Researcher: How does a binder cover a long, greasy stretch of helix that has charged and polar side chains scattered along it? That is the problem posed by this site on FliE, a flagellar hook-basal body complex protein from Legionellaceae.

The target sequence is: MSDINTVNLINQMKTLAAQAEGIKPDSGLNHASFSSVFQQALNQVNELSQTADSLKTRFEIGDPNVSLGEVMIASQKSNLGFEATLRVRNKLVQAYQDIMNMPV

The starting design, a 76-residue minibinder, is: PSLEEKIEAKLKELGKFLAKEAKDVLNELIDLAINDEPAYEKYLDQKIEDFKNRVEKRIKETVKEIEELIREAASQ

Modelled complex:
Amino acid sequence: MSDINTVNLINQMKTLAAQAEGIKPDSGLNHASFSSVFQQALNQVNELSQTADSLKTRFEIGDPNVSLGEVMIASQKSNLGFEATLRVRNKLVQAYQDIMNMPV
Amino acid sequence: PSLEEKIEAKLKELGKFLAKEAKDVLNELIDLAINDEPAYEKYLDQKIEDFKNRVEKRIKETVKEIEELIREAASQ
Repeated sequence: MSDINTVNLINQMKTLAAQAEGIKPDSGLNHASFSSVFQQALNQVNELSQTADSLKTRFEIGDPNVSLGEVMIASQKSNLGFEATLRVRNKLVQAYQDIMNMPV
Repeated sequence: PSLEEKIEAKLKELGKFLAKEAKDVLNELIDLAINDEPAYEKYLDQKIEDFKNRVEKRIKETVKEIEELIREAASQ
């Protein structure tokens, strides 16, 4: 219910910005910001993957400080991180689109 | 500054807020998934709904600020 009022106000804002001659109403509300946030999260997950690969290599060459359990846990963290990044990003994008594109 | 410039500033501030909120929620939920998967699964939808509510509130605030700017300009 408050969402309907918000959509009406957003549309009013877009109309008023256009009347102020050439202001693009969504210039401050761009999807490129989500792309940057998503890229930063992927970089974090890539670091988890690199950690898992390093531990795997150290285990294979006999490093006594690395156990198979540690390799398996690091691999699981990498997989969970990647899956969560995609799932959460999709939900955030959908929530944002619901707000910005709701019918009046 | 012109009315146009004031409005653009308000829209830019809203965009920065949205980007920061998305970053904070994404990082929080990724960390939760990695470190406490049961809690991640339990609270994921709630945290997304909380994000949606904060964004709606901020948009309403921004629209009211822009309406005030326009009303002030019209009274001159």

Modeller: Every structure and binding outcome here is a computed prediction, not a measurement. The binder lays two helices against the site. On the first, Leu26, Leu29, Ile30 and Ile34 meet a largely nonpolar surface. On the second, Ile48, Phe51 and Val55 continue the packing, while Glu41 and Asp45 form salt bridges with target Arg87 and Lys91.

Researcher: What does the first step, K60R on the second helix, do?

Modeller: It ranks about the same as the start, which remains the current lead. Binder Lys60 has no lasting contact, and arginine only grazes target Met102 and Val104, keeping the charge and adding little.

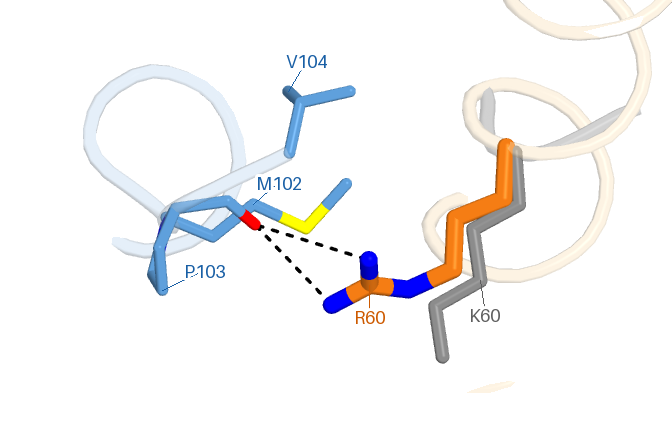
K60R near target Met102, Pro103 and Val104, with the old binder laid onto the new pose, the old side chain gray, the new one orange and target residues blue. Only one of the repeated predictions is pictured each time, with dashes for its possible hydrogen bonds; the discussion ignores those that don't recur across predictions.

Researcher: And L26F, on the first helix?

Modeller: Predicted affinity holds level, so leucine stays. Binder Leu26 rests against target Val37, Ala41 and Val88. The larger ring also reaches Phe38, Thr85, Arg89 and Leu92, but touching more of the target brings no advantage here.

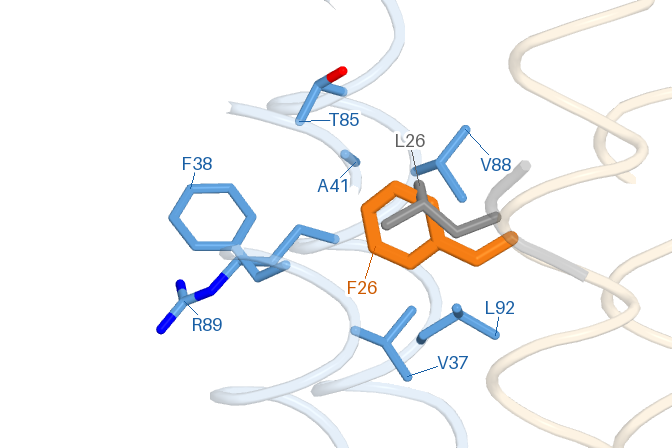
L26F among target Val37, Phe38, Ala41, Val88 and Leu92.

Researcher: What about E4W with I30S, both on the first helix?

Modeller: The pair ranks far worse and is dropped. Binder Glu4 has no steady contact, whereas Ile30 sits against target Thr85. After the swaps, the binder cannot be placed reliably. Losing nonpolar packing to a small, polar serine is a plausible cause, though the tryptophan may contribute.

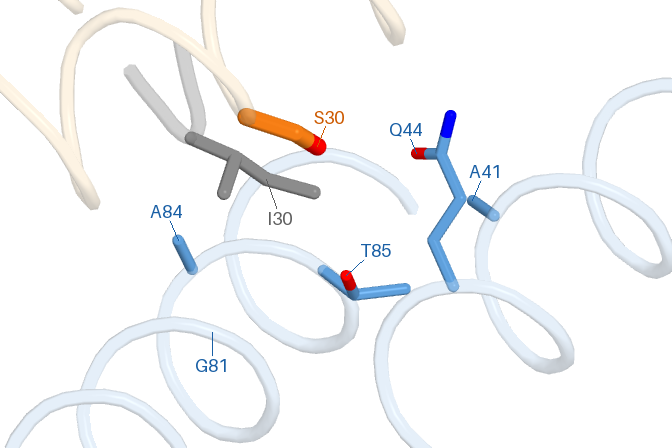
I30S with target Ala41, Ala84 and Thr85.

Researcher: How does Y40F, on the second helix, compare?

Modeller: Its rank is essentially unchanged, and it is not kept. Binder Tyr40 lies against target Ala84, and phenylalanine adds target Arg87 and Val88, while binder Leu44 loses its contact with that arginine. The hydroxyl appears dispensable.

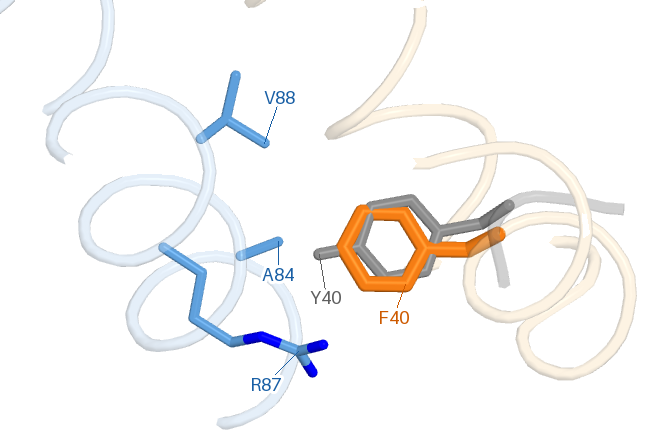
Y40F beside target Ala84, Arg87 and Val88.

Researcher: What happens with L26V?

Modeller: Predicted affinity rises, and this becomes the current lead. Valine keeps target Val37 and trades Ala41 and Val88 for Phe38. The pose shifts: binder Lys52 gains target Asp98 and binder Ile59 gains target Met102, while binder Lys23 and Phe51 leave target Val37 and Ala95, respectively. A shorter side chain may let the helices settle more favorably.

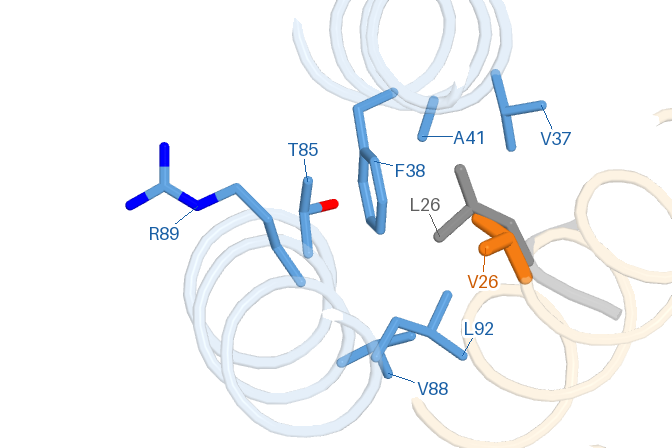
L26V among target Val37, Phe38, Ala41 and Val88.

Researcher: And E37K, early in the second helix?

Modeller: It ranks level with the current lead, so glutamate stays. Either side chain leans on target Leu80, presumably through its carbon stem, which would explain why reversing the charge matters little.

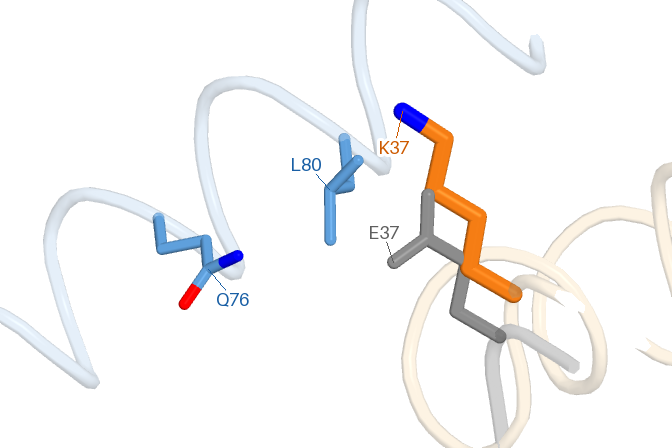
E37K near target Gln76 and Leu80.

Researcher: What about D31N on the first helix together with K60R?

Modeller: This ranks better, and both swaps carry forward. Binder Asn31 keeps the hydrogen bond that aspartate makes to target Gln44. Binder Lys60 by now touches target Met102, and in a shifted pose arginine retains that contact and hydrogen bonds to the backbone of target Pro103. That bond may help, but K60R alone is neutral in the starting design, so neither swap can take sole credit.

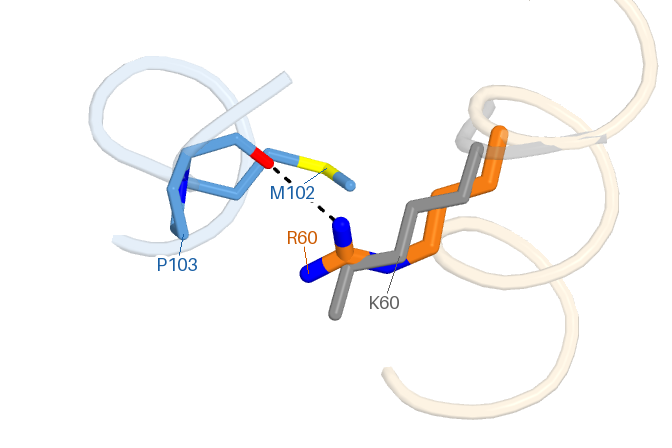
K60R beside target Met102 and Pro103.

Researcher: How does I48Q, on the second helix, fare?

Modeller: Predicted affinity falls sharply, and isoleucine stays. Binder Ile48 fits against target Lys91 and Leu92. Glutamine still touches Lys91 and hydrogen bonds to its backbone, but loses Leu92. The new bond probably cannot repay the cost of taking an amide out of water into a nonpolar spot.

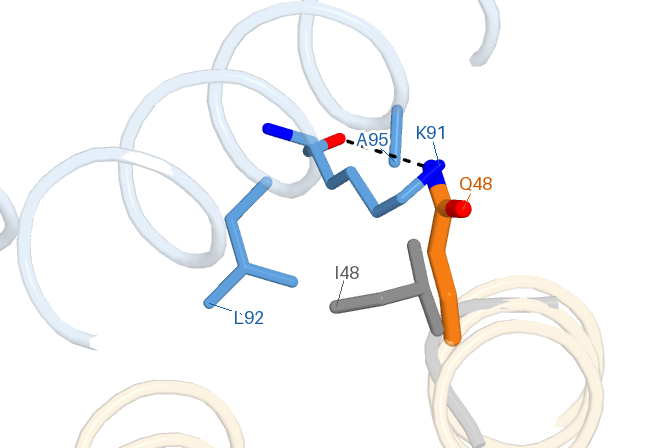
I48Q with target Lys91, Leu92 and Ala95.

Researcher: And Y40Q?

Modeller: It ranks far worse and is discarded. Binder Tyr40 covers target Ala84, but with glutamine there is no trustworthy pose to inspect. Since phenylalanine is tolerated, the likely requirement is the ring's broad nonpolar face.

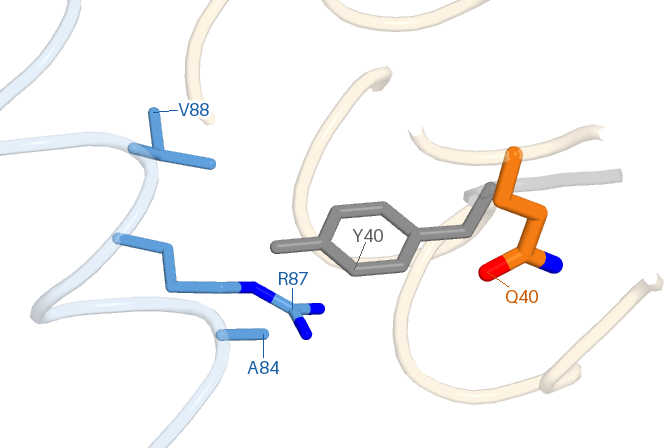
Y40Q with target Ala84, Arg87 and Val88.

Researcher: What does E67R do, far along the second helix?

Modeller: It ranks better and joins the current lead. Binder Glu67 has no stable partner, whereas arginine hydrogen bonds to the backbone of Val104, the target's last residue. A long, positive donor plausibly suits that chain end better than an acid does. Binder Ile30 meanwhile loses touch with target Ala84.

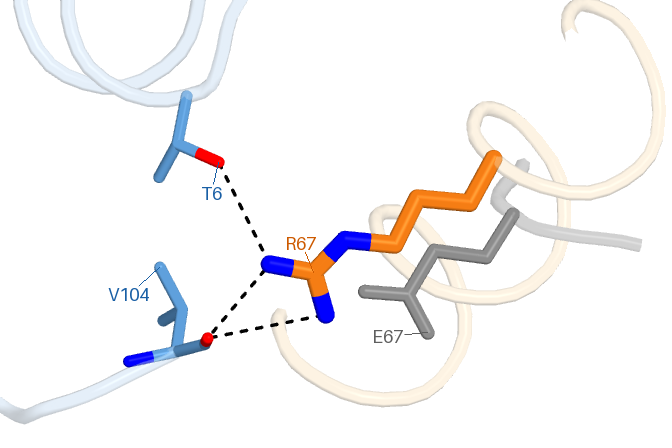
E67R near target Thr6 and Val104.

Researcher: What about K52Y with R60I, on that same helix?

Modeller: Predicted affinity falls steeply, so neither is kept. Binder Lys52 touches target Ile99 and forms a salt bridge with Asp98, while tyrosine lies against target Arg87 in a shifted pose. Binder Ile60 loses arginine's contacts with target Met102 and Pro103. Both swaps remove polar links toward the target's tail, and either could be responsible.

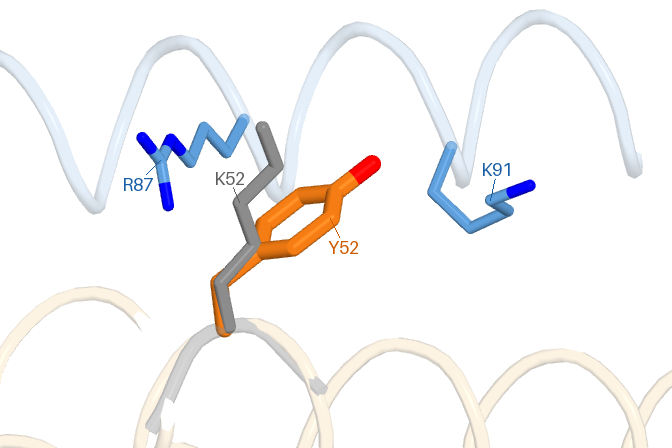
K52Y near target Arg87 and Lys91, with the old binder laid onto the new pose.

Researcher: And F51Y with I59V, also on the second helix?

Modeller: The ranking hardly moves, and the current lead stands. Binder Tyr51 meets target Leu92 just as phenylalanine does. Binder Val59 keeps isoleucine's contact with target Met102 and adds Ile99. These conservative swaps seem to preserve the packing.

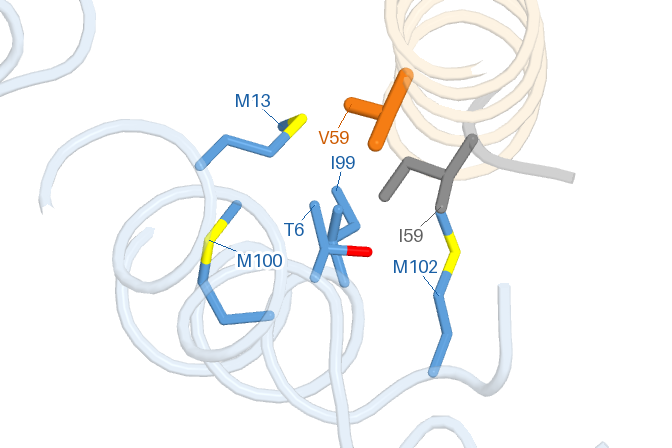
I59V near target Ile99, Met100 and Met102.

Researcher: How do L11V and A33G, on the first helix, fare together?

Modeller: They rank worse and are set aside. Binder Leu11 has no steady contact here, and valine only brushes target Gln12. Binder residue 33 skims target Leu80 and Ala84 either way. These contacts explain little, although binder Val25 and Ile48 both lose target Leu92. Glycine and valine favor helices less than the residues they replace, which may be the cost.

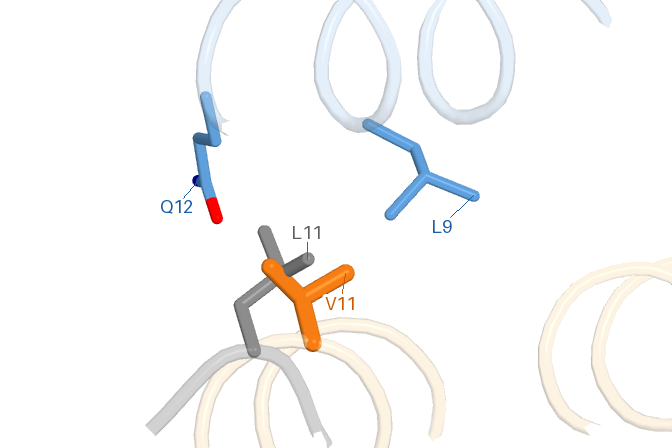
L11V near target Leu9 and Gln12.

Researcher: What comes of E37D?

Modeller: Predicted affinity stays about level, and the swap is not adopted. Binder Glu37 now only grazes target Leu80, and the shorter aspartate holds no steady contact. Some contacts elsewhere lapse, including the bond from binder Asn31 to target Gln44, without evident penalty.

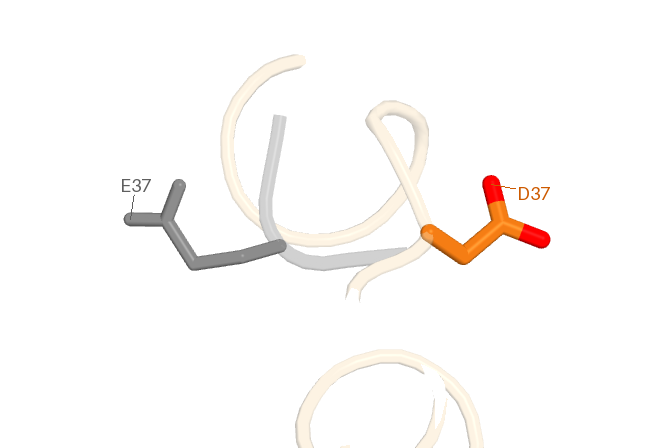
E37D with the old binder laid onto the new pose and no target residue close enough to draw.

Researcher: And I34T on the first helix with L44R on the second?

Modeller: That step ranks far worse, and both are dropped. Binder Ile34 spans target Leu48, Lys77 and Gly81, but threonine retains only Leu48. Binder Leu44 lies along target Arg87 and Lys91, and arginine there brings its own positive charge close to theirs. The pose shifts. Lost packing and repulsion are both plausible causes, and this step cannot separate them.

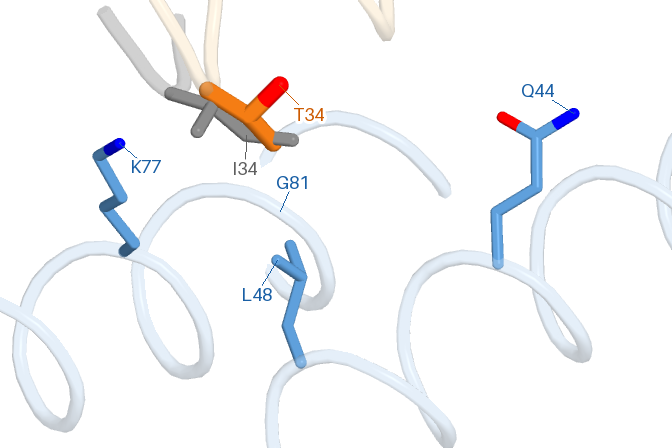
I34T among target Gln44, Leu48, Lys77 and Gly81.

Researcher: What does I48Y give?

Modeller: A large fall in predicted affinity, so binder Ile48 stays. Tyrosine keeps target Lys91 but exchanges Leu92 for Ala95, and binder Arg67 loses its bond to target Val104. Taken with glutamine, this suggests that the position needs a compact, wholly nonpolar side chain.

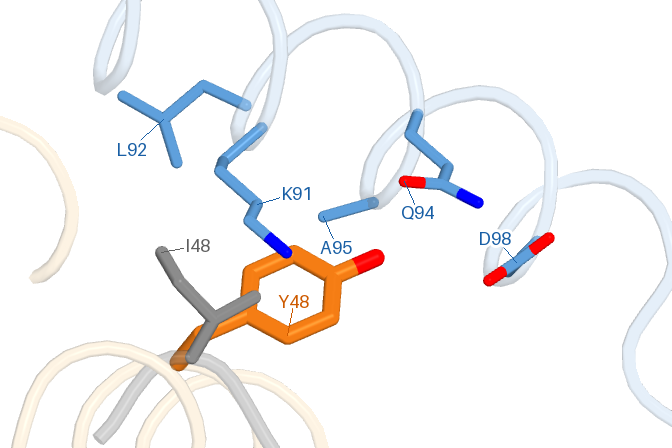
I48Y among target Lys91, Leu92 and Ala95.

Researcher: What about L18I with A19E, on the first helix?

Modeller: Predicted affinity rises, and both enter the current lead. Binder residue 18 has no steady contact before or after. Binder Ala19 just brushes target Ser33 and Val37, while glutamate reaches a hydrogen bond with target Ser36. As the pose shifts, binder Asn27 bonds to target Gln40 and binder Leu11 meets target Met13, though some packing on target Leu92 and Leu9 goes. The new polar links may explain the gain, but neither swap is tested alone.

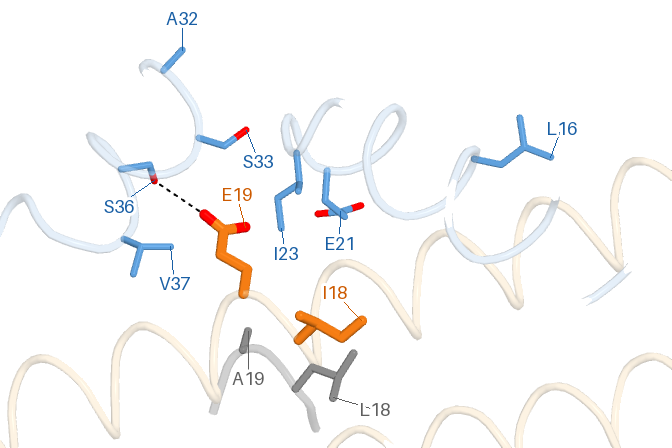
A19E and L18I near target Ser33, Ser36 and Val37.

Researcher: And V26I?

Modeller: It ranks worse, so valine stays. Binder Val26 touches target Val37 and Phe38, while isoleucine touches Val37 and Leu92, and binder Asn27 loses target Gln40. Leucine also trails valine, and phenylalanine only matches leucine, so extra bulk here may hinder the seating of the helix.

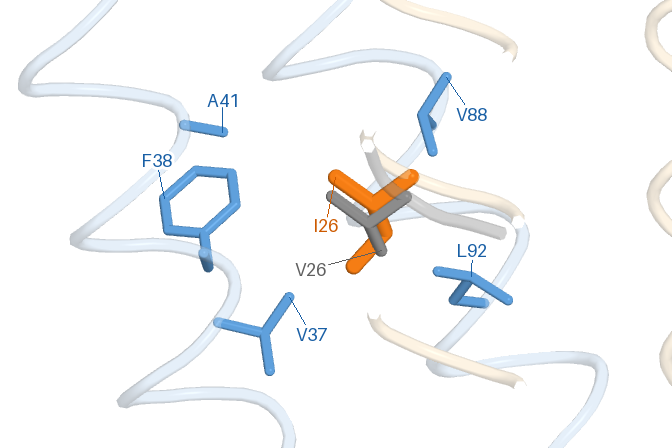
V26I among target Val37, Phe38 and Leu92.

Researcher: How does its neighbor, N27D, compare?

Modeller: It ranks about the same and is not kept. Aspartate still rests against target Gln40 but lacks asparagine's hydrogen bond, which suggests that this bond alone contributes little.

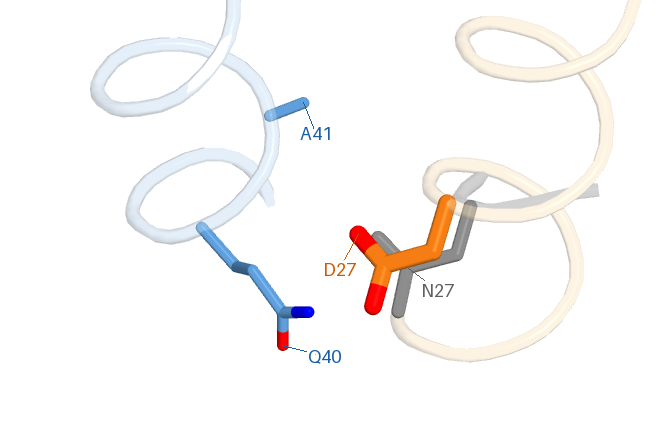
N27D beside target Gln40 and Ala41.

Researcher: Which design ranks best overall?

Modeller: The one carrying L18I, A19E, L26V, D31N, K60R and E67R. It ranks far better than the start, and its interface is predicted with confidence.

Its sequence is: PSLEEKIEAKLKELGKFIEKEAKDVVNELINLAINDEPAYEKYLDQKIEDFKNRVEKRIRETVKEIRELIREAASQ

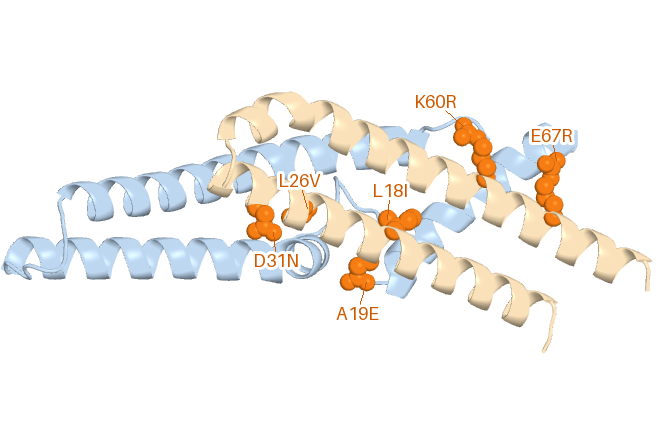
The final complex, with the target pale blue, the binder pale orange and the side chains that differ from the start as orange spheres.

Researcher: So what does this target want from a binder?

Modeller: The predictions favor a nonpolar core with carefully sized side chains: a small valine at binder position 26 against target Val37 and Phe38, an aromatic ring at 40 over target Ala84, and isoleucine at 48 beside target Lys91. Binder Ile30, Ile34 and Leu44 also look worth keeping, though that evidence comes from paired swaps.

Around the core, the favored design matches charges, with binder Glu41, Asp45 and Lys52 facing target Arg87, Lys91 and Asp98, and it offers hydrogen bonds from binder Glu19 and Asn31 to target Ser36 and Gln44. Arginine is favored at binder position 67, and at 60 in company with Asn31, although their backbone bonds to the target's tail do not persist in the final pose. Binder position 37 tolerates either charge.

The predictions argue against extra bulk at binder position 26, glutamine at 40 or 48, and tyrosine at 48. More tentatively, they disfavor glycine within the first helix and positive charge beside target Arg87 and Lys91.